# Fitting an antibody to the charged and nonpolar surface of a glutaredoxin

The site on this alphaproteobacterial glutaredoxin posed a problem of mixed chemistry. A cysteine-bearing loop and the helix after it exposed nonpolar surface, with arginines and acidic residues close by. An antibody Fv had to cover that surface without stranding the charges or meeting them with like charges.

Target sequence: MPEIEIYTQRGCPFCVRAVALLESKKVPFKEINAPRGTQEREDAIRRSGGSTTVPQVFVGDRCLGGCDDLMSLERQGKLDAALGLGEN

Starting heavy and light variable domains: VH: QVQLVQSGAEVKKPGASVKVSCKASGYTFTKYLLHWVRQAPGQGLEWMGETISADVEPTYNEKFKGKATMTRDTSTSTAYMELSSLRSEDTAVYYCTIYLQDDDFPNYWGQGTLVTVSS VL: DIVMTQTPLSLSVTPGQPASISCRSSQSLLMSNGYDYLEWYLQKPGQSPKLLIYKDLSRFSGVPDRFSGSGSGTDFTLKISRVEAEDVGVYYCFQLGLFSSTFGQGTKLEIK

A model of the two together, with the target as the first chain:
């Protein structure tokens, strides 16, 4: 199962919501602190194909996007599959 | 500078509808969540729901499903909330509010729109 | 839905004295990474609400350092170390949930 990673920064409401959504799925994930001006933020920008904001969520090399994208997937019933969870 | 400017006060009869607007400026309108909050006279704040983007259905507080309809017009950077089948208990000040994802995550509120429902 | 219960609902304080406002959630707000997310707002008379405390209970920019937030899980506290006249208004806790968000009832702070 590919590793799930989320790039975040402290004091970010959208990061909090995205992390809470991932936690509600009870999946293991790695939270990477990525404030502006860090290498971690530059990595998130590169891996997302140019998105400069956090959060950014990845499953292996696949970018799922930010908080808005995760919420959209959840509302469509597609987030579980995107995270590699069974049950479809 | 970020501003949320709401439409003016409304007086309505029971059974009517009203559409409150929230015009946003000073940030990328389509990038951030926008929330609606109400406050009945002398009462506390009550979260009504939020919009994410034009392509995603709004999230409503269950209490306001069927009562409130939230939309966005990206060409004018304006969010709307329509209240239907108005009753006297819908009398309240209605606010729009946003969070930005800049340095310290600033939070901005509209000035509020008083909707009065009376016979 | 998560219910947010504030105590007290009304508070009268002599200027210069401390004040403490409690907020209890019906469900734990603690995330697996050890963080809680809770907001505290102040609504001064005749004004829109303003954010005071957010995320890991950090003060919002421009908020005096006499305001602090503490707590975890289901129990949260807003403290004012020394109340000033400008602090009058109604204080609200707020939880931002995945699909539903909730304010507490509010706590009215007055100067005695």
């Amino acid at each position: 199962m590919p590793e799930i990673e989320i790039y975040t920064q402290r004091g970010c409401p959208f990061c909090v919501r995205a992390v809470a959504l991932l936690e509600s799925k009870k999946v293991p994930f790695k939270e990477i602190n990525a404030p502006r001006g860090t290498q971690e933020r530059e990595d998130a920008i590169r891996r997302s194909g140019g998105s400069t904001t956090v959060p950014q969520v990845f499953v292996g090399d696949r970018c799922l996007g930010g908080c808005d994208d995760l919420m959209s997937l959840e509302r469509q019933g597609k987030l579980d599959a995107a995270l590699g969870l069974g049950e479809n | 500078q970020v501003q949320l400017v709401q439409s003016g006060a409304e007086v309505k009869k029971p059974g009517a509808s009203v559409k409150v607007s929230c015009k946003a400026s000073g940030y990328t309108f389509t990038k951030y969540l926008l929330h609606w909050v109400r406050q009945a006279p002398g009462q506390g704040l009550e979260w009504m729901g939020e919009t994410i983007s034009a392509d995603v259905e709004p999230t409503y507080n269950e209490k306001f499903k069927g009562k409130a309809t939230m939309t966005r017009d990206t060409s004018t950077s304006t969010a709307y909330m329509e209240l239907s089948s108005l009753r006297s208990e819908d009398t309240a000040v209605y606010y729009c509010t946003i969070y930005l994802q800049d340095d310290d995550f600033p939070n901005y509120w509209g000035q509020g729109t008083l909707v009065t429902v009376s016979s | 839905d998560i219910v947010m219960t504030q105590t007290p609902l009304s508070l009268s304080v002599t200027p210069g004295q401390p004040a403490s406002i409690s907020c209890r959630s019906s469900q734990s707000l603690l995330m697996s990474n050890g963080y809680d997310y809770l907001e505290w707002y102040l609504q001064k008379p005749g004004q829109s609400p303003k954010l005071l405390i957010y995320k890991d209970l950090s003060r919002f920019s421009g908020v005096p350092d006499r305001f602090s937030g503490s707590g975890s899980g289901t129990d949260f506290t807003l403290k004012i170390s020394r109340v000033e006249a400008e602090d009058v208004g109604v204080y609200y806790c707020f939880q931002l949930g995945l699909f539903s968000s909730t304010f507490g009832q509010g706590t009215k702070l007055e100067i005695k």

All structures and binding outcomes here were computed, and none was tested by experiment. Numbering runs sequentially along each chain, and antibody residues are marked heavy or light. Each mutant was made from, and compared with, the template, meaning the best design up to that point.

## The helix face and the cysteine loop

Light S32F, in CDR-L1, replaced a serine that hydrogen-bonded to target Glu23. Set against the template, the mutant's predicted binding was inferior. It could not be placed reliably on the target, so its contacts were unknown. A bulky ring with no hydroxyl was plausibly a poor neighbor for the carboxylate.

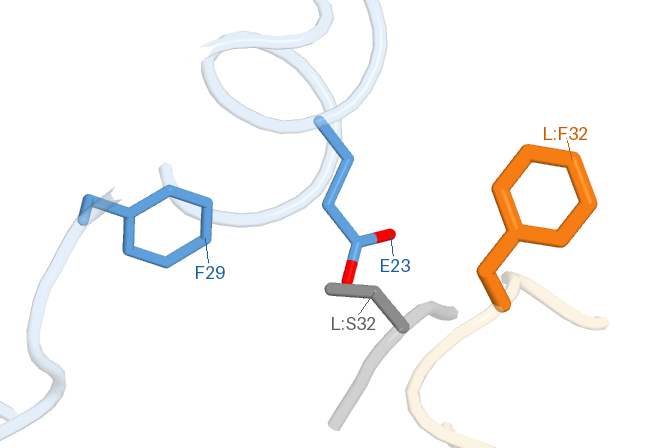
Light S32F beside target Glu23 and Phe29, with the old side chain gray, the new one orange and target residues blue. The close-ups each come from a single predicted structure, whose polar contacts are dashed; the discussion ignores those that don't recur across predictions.

Heavy Q101Y and F105D came with light L96W. In CDR-H3, heavy Gln101 had touched target Phe14, and heavy Phe105 had covered Gln9, Cys12 and Pro13; light Leu96 had rested against Arg17. Predicted affinity following these mutations turned out lower. Again no dependable pose emerged. Putting a charge against the cysteine loop may have been costly, but the two enlarged side chains could also have been responsible.

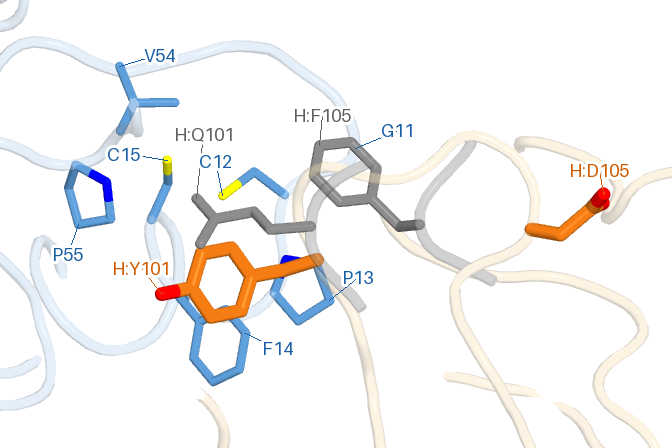
Heavy Q101Y and F105D, laid onto the earlier design's pose, near target Cys12, Pro13 and Phe14.

Light M31L altered a CDR-L1 methionine lying on the target helix at Val16, Val19 and Ala20. Placed in the template, it seemed favorable to predicted binding, and it was carried forward. Leucine touched the same residues, so the contacts alone did not explain the gain. Its less flexible side chain may have settled onto this nonpolar patch at a smaller entropic cost.

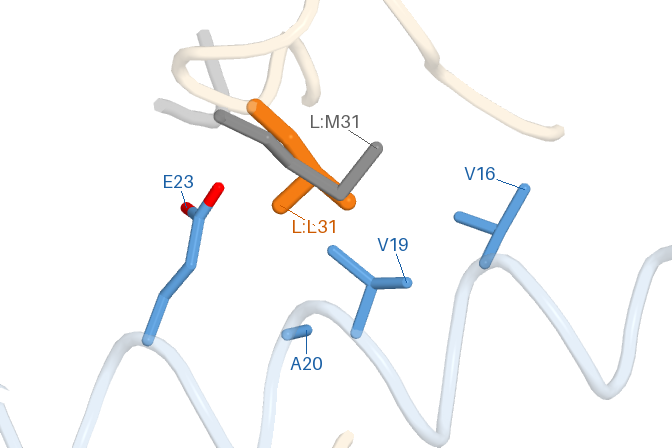
Light M31L with target Val16, Val19, Ala20 and Glu23.

The next mutant combined heavy Q101P with light D36S and F99Y. Heavy Gln101 had touched target Phe14 and hydrogen-bonded to Asp68, while neither light residue had a persistent contact. The binder ended up binding better in the prediction and became the template. Heavy Pro101 lay against Phe14 and Thr53, light Tyr99 hydrogen-bonded to Glu74, and light Ser36 stayed clear of the target. Heavy Tyr99 and Phe105 gained Pro13 and Gly11 respectively, though light Leu31 slipped off Val19. A stiffer CDR-H3 or the added hydroxyl could have helped, but neither was tested alone.

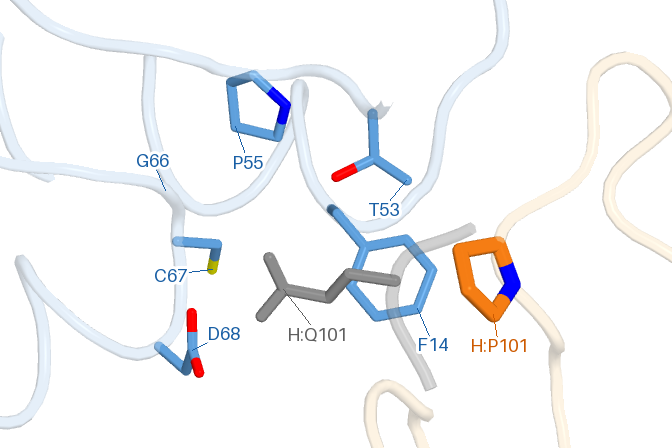
Heavy Q101P near target Phe14, Thr53 and Asp68.

Heavy D55N accompanied light Y37R and K55Q. Heavy Asp55 had made no lasting contact, light Tyr37 had touched target Pro13 and Val16, and light Lys55 had touched Gly11. In terms of predicted binding, the set was an improvement over the template, and all three were kept. Light Arg37 and Gln55 both met Val16, heavy Asn55 grazed Ser72, and heavy Lys31 reached Asp68. Removing an acid from near the target's acidic helix may have contributed, although the credit could not be divided.

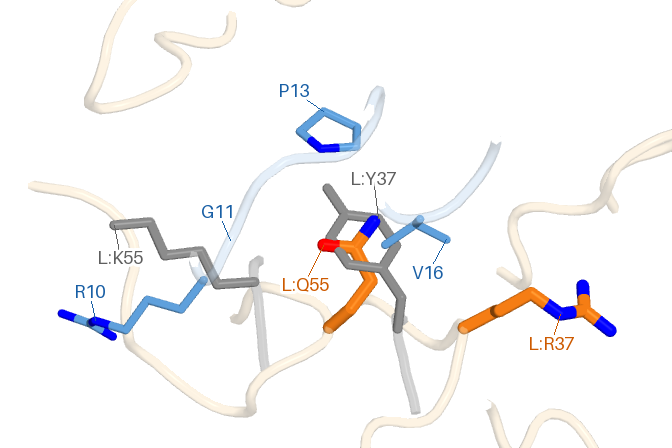
Light K55Q and Y37R with target Arg10, Gly11, Pro13 and Val16.

Light Y54K and Q55H changed a framework tyrosine touching target Gly11 and the neighboring CDR-L2 glutamine touching Val16. Built from the template, this mutant was predicted to be the stronger binder and took its place. Light Lys54 held no regular contact, and heavy Lys31 left Asp68, but light His55 spanned Gly11, Cys12 and Val16. Its compact ring may have covered the turn from loop to helix better than the old pair had.

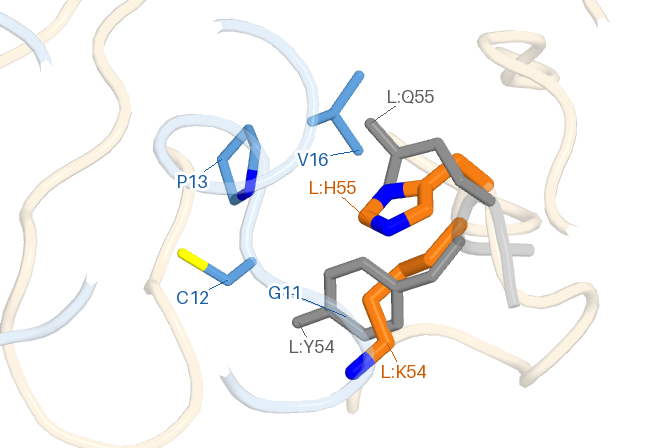
Light Q55H and Y54K with target Gly11, Cys12, Pro13 and Val16.

## The acidic helix and the CDR-H3 contact

Heavy I52R replaced a CDR-H2 isoleucine resting on target Cys67 and Asp68. Against the template, its computed binding was found to be inferior. The arginine touched Met71 and formed a salt bridge with Asp68, but it also approached the like charge of Arg17. Heavy Lys31, which bridged to Asp68 in the template's model, lost that pairing, and heavy Leu33 and light Leu98 stopped nestling against Arg17. The new bridge therefore appeared to displace an existing one while adding repulsion.

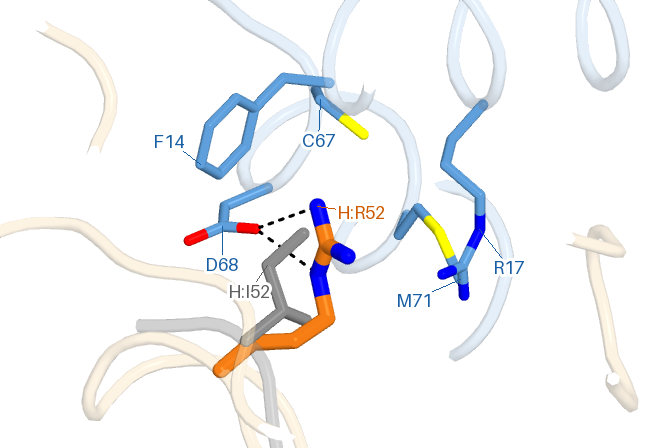
Heavy I52R among target Arg17, Cys67, Asp68 and Met71.

Heavy S53P and F105L came together. Heavy Ser53 had hydrogen-bonded to target Asp68, and heavy Phe105 had covered Gln9 and the stretch from Gly11 to Phe14. Predicted affinity turned out far lower. Proline only brushed Asp68, which also lost heavy Lys31 and Val56, while leucine no longer reached Gln9 or Phe14. Two parts of the interface had thinned at once, and either could have driven the loss.

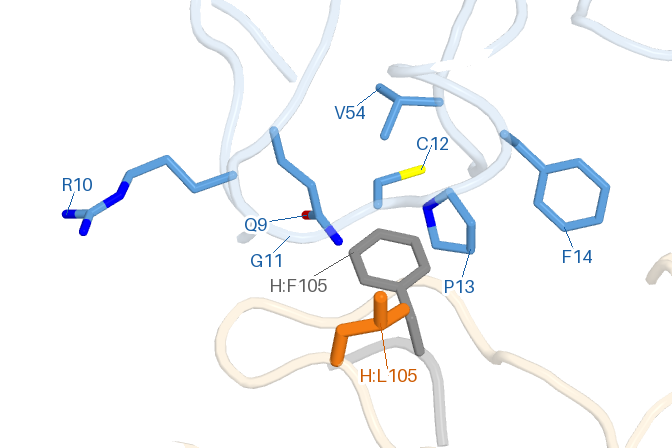
Heavy F105L beside target Gln9 through Phe14 and Val54.

Heavy E57Y and F105M were joined by light D56Y. Heavy Glu57 had made a backbone hydrogen bond with target Arg75, heavy Phe105 had covered the cysteine loop, and light Asp56 had touched Gly11 and held Arg10 by a salt bridge and a backbone bond. Together they seemed strongly unfavorable to predicted binding. Heavy Tyr57 kept its backbone bond, but heavy Met105 had no stable contact, and light Tyr56 merely leaned on Arg10 and Gly11. Losing both ring coverage and a charge pair probably outweighed anything the tyrosines added.

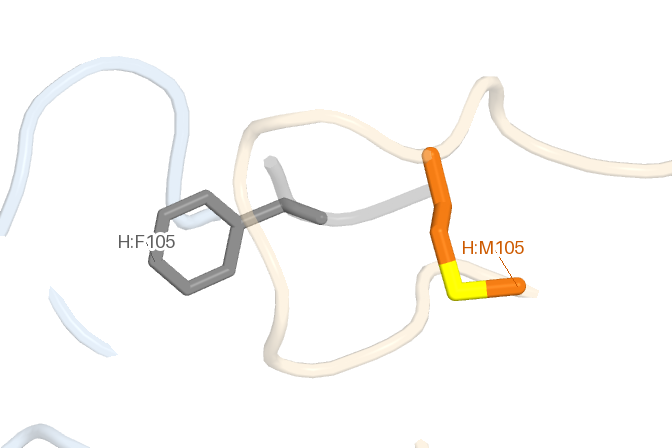
Heavy F105M, with the old binder laid onto the new pose and no target residue close enough to be drawn.

## CDR-L1 and the edges of the site

Light L31Y put an aromatic ring where leucine had met target Val16, Val19 and Ala20. The binder ended up binding worse in the model. Tyrosine kept Val16 and Ala20 but touched Glu23 in place of Val19, suggesting that this patch suited a smaller, wholly nonpolar side chain.

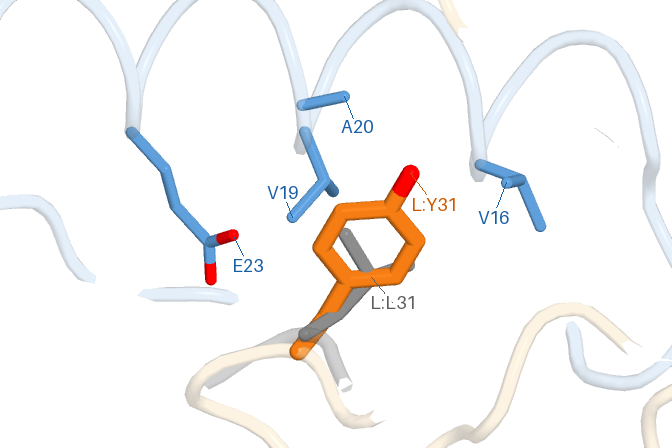
Light L31Y with target Val16, Val19, Ala20 and Glu23.

Heavy Y32W and light Y35W enlarged two tyrosines. The heavy one had skimmed target Phe14, and the light one had lain against Arg10 and hydrogen-bonded to it. For predicted binding, the pair was neither a gain nor a loss, and the template stayed. Heavy Trp32 remained peripheral, while light Trp35 spread across Gln9, Arg10, Cys15 and Val16 without the hydrogen bond. Wider coverage may simply have offset the lost polar contact.

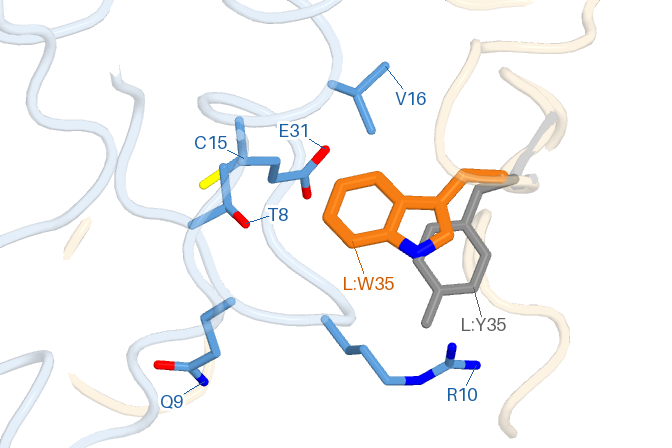
Light Y35W near target Gln9, Arg10, Cys15 and Val16.

Heavy I52E brought an acid to the position touching target Cys67 and Asp68. Built from the template, the mutant was computed to be neither stronger nor weaker, and was not kept. Glutamate formed a salt bridge with Arg17 but left Cys67 and stayed beside the negative Asp68. As with arginine, either sign of charge found both a partner and a rival here, which may explain why neither beat isoleucine.

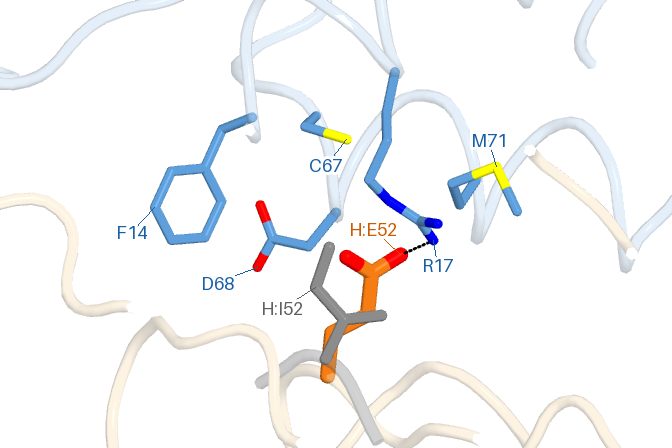
Heavy I52E among target Arg17, Cys67, Asp68 and Met71.

Heavy L100F and F105Y were combined with light Y35R. Heavy Leu100 had only just reached target Phe14, heavy Phe105 had covered the cysteine loop, and light Tyr35 had hydrogen-bonded to Arg10. Set against the template, predicted binding was far inferior. Heavy Phe100 found no consistent contact, heavy Tyr105 kept all of phenylalanine's neighbors, and light Arg35 sat close to Arg10. Repulsion between those arginines was the most visible suspect, though a cost from the heavy mutations could not be excluded.

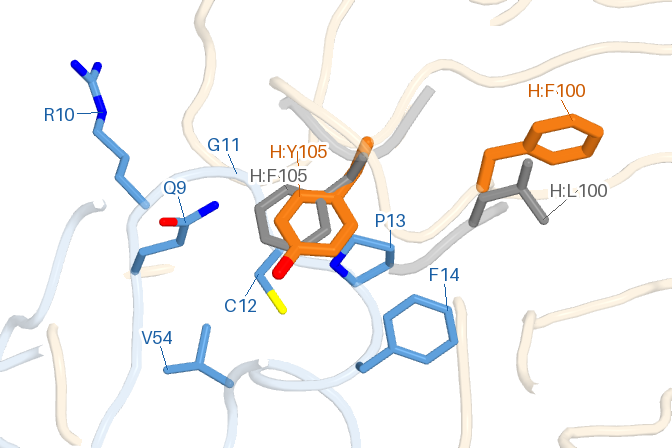
Heavy F105Y and L100F near target Gln9 through Phe14 and Val54.

Light L31R replaced the leucine on target Val16, Val19 and Ala20 with a long, charged side chain. Modelled affinity turned out lower. Arginine formed a salt bridge with Glu23 and kept Ala20 but left both valines, and light Asp56 lost its bridge to Arg10. An exposed ion pair apparently did not repay the nonpolar contact given up.

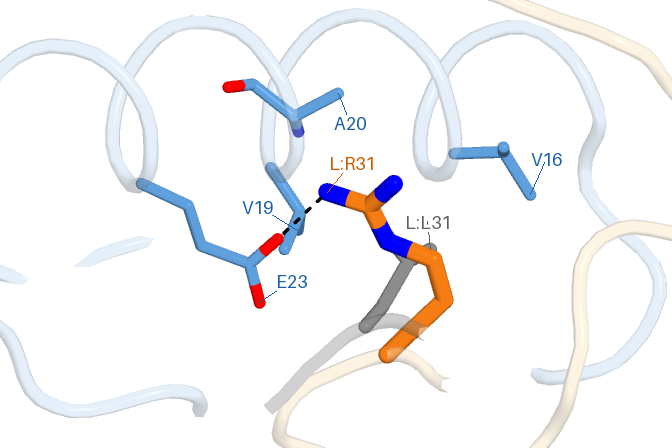
Light L31R with target Val16, Val19, Ala20 and Glu23.

Heavy T59S removed a methyl group from a CDR-H2 threonine hydrogen-bonded to target Arg75. It seemed inconsequential for predicted binding, so threonine remained. Serine preserved the bond, suggesting that the methyl group mattered little.

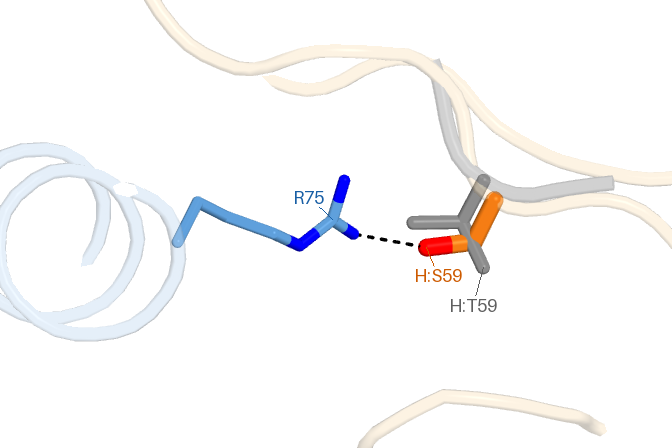
Heavy T59S beside target Arg75.

Heavy S53N and light L31K changed the serine bonded to target Asp68 and the leucine on Val16, Val19 and Ala20. The binder ended up binding far worse in the prediction. Heavy Asn53 left Asp68 and only grazed Ser72, heavy Lys31 lost its bridge to Asp68, and light Lys31 retained just Ala20. Both mutations echoed earlier losses at these positions, but their shares were not separated.

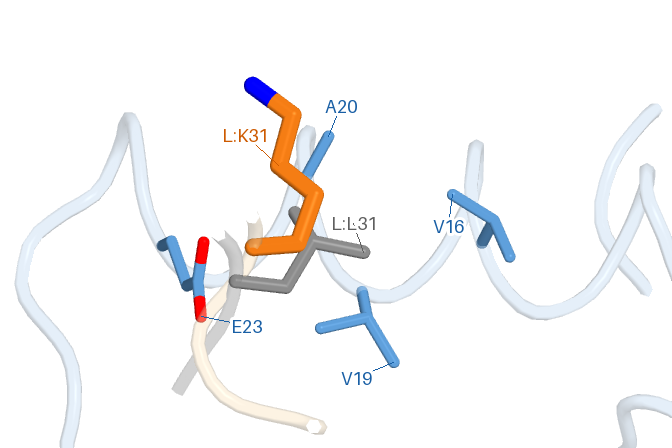
Light L31K with target Val16, Val19, Ala20 and Glu23.

## The whole interface

The best design was the template established by light Y54K and Q55H. It also carried heavy D55N and Q101P and light M31L, D36S, Y37R and F99Y. Its interface was modelled with confidence, and its predicted binding was far better than that of the starting antibody.

Final sequences: VH: QVQLVQSGAEVKKPGASVKVSCKASGYTFTKYLLHWVRQAPGQGLEWMGETISANVEPTYNEKFKGKATMTRDTSTSTAYMELSSLRSEDTAVYYCTIYLPDDDFPNYWGQGTLVTVSS VL: DIVMTQTPLSLSVTPGQPASISCRSSQSLLLSNGYSRLEWYLQKPGQSPKLLIKHDLSRFSGVPDRFSGSGSGTDFTLKISRVEAEDVGVYYCFQLGLYSSTFGQGTKLEIK

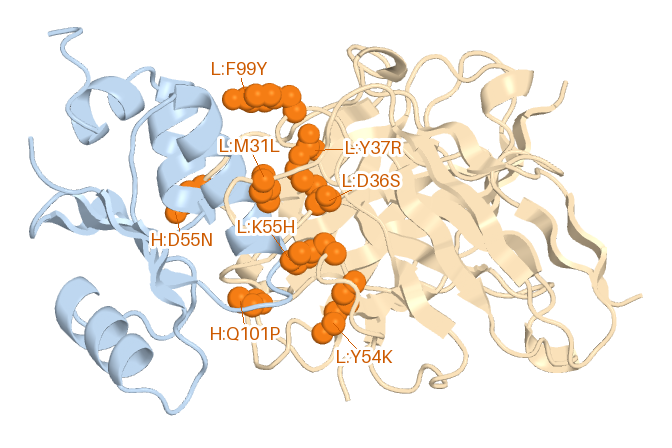
The final complex, with the target pale blue, the binder pale orange and side chains differing from the start as orange spheres.

The predictions favored nonpolar coverage of the target's cysteine loop and adjoining helix. The clearest case was leucine at light 31, over Val16, Val19 and Ala20. Phenylalanine at heavy 105, proline at heavy 101 and histidine at light 55 covered the loop, though these positions were only ever changed alongside others. Every mutant that replaced heavy Phe105 fared worse.

Around that core, the favored design supplied matching polar partners. Acids at heavy 50, heavy 103 and light 56 faced Arg17, Arg36 and Arg10, and heavy Lys31 faced Asp68 and Asp69. Small hydroxyl-bearing residues at light 32, heavy 53 and heavy 59 met Glu23, Asp68 and Arg75. The predictions argued against aromatic or positively charged side chains at light 31, a bulky ring at light 32, and arginine beside the target's own arginines. A new salt bridge brought no predicted gain where it cost nonpolar contact or placed like charges together.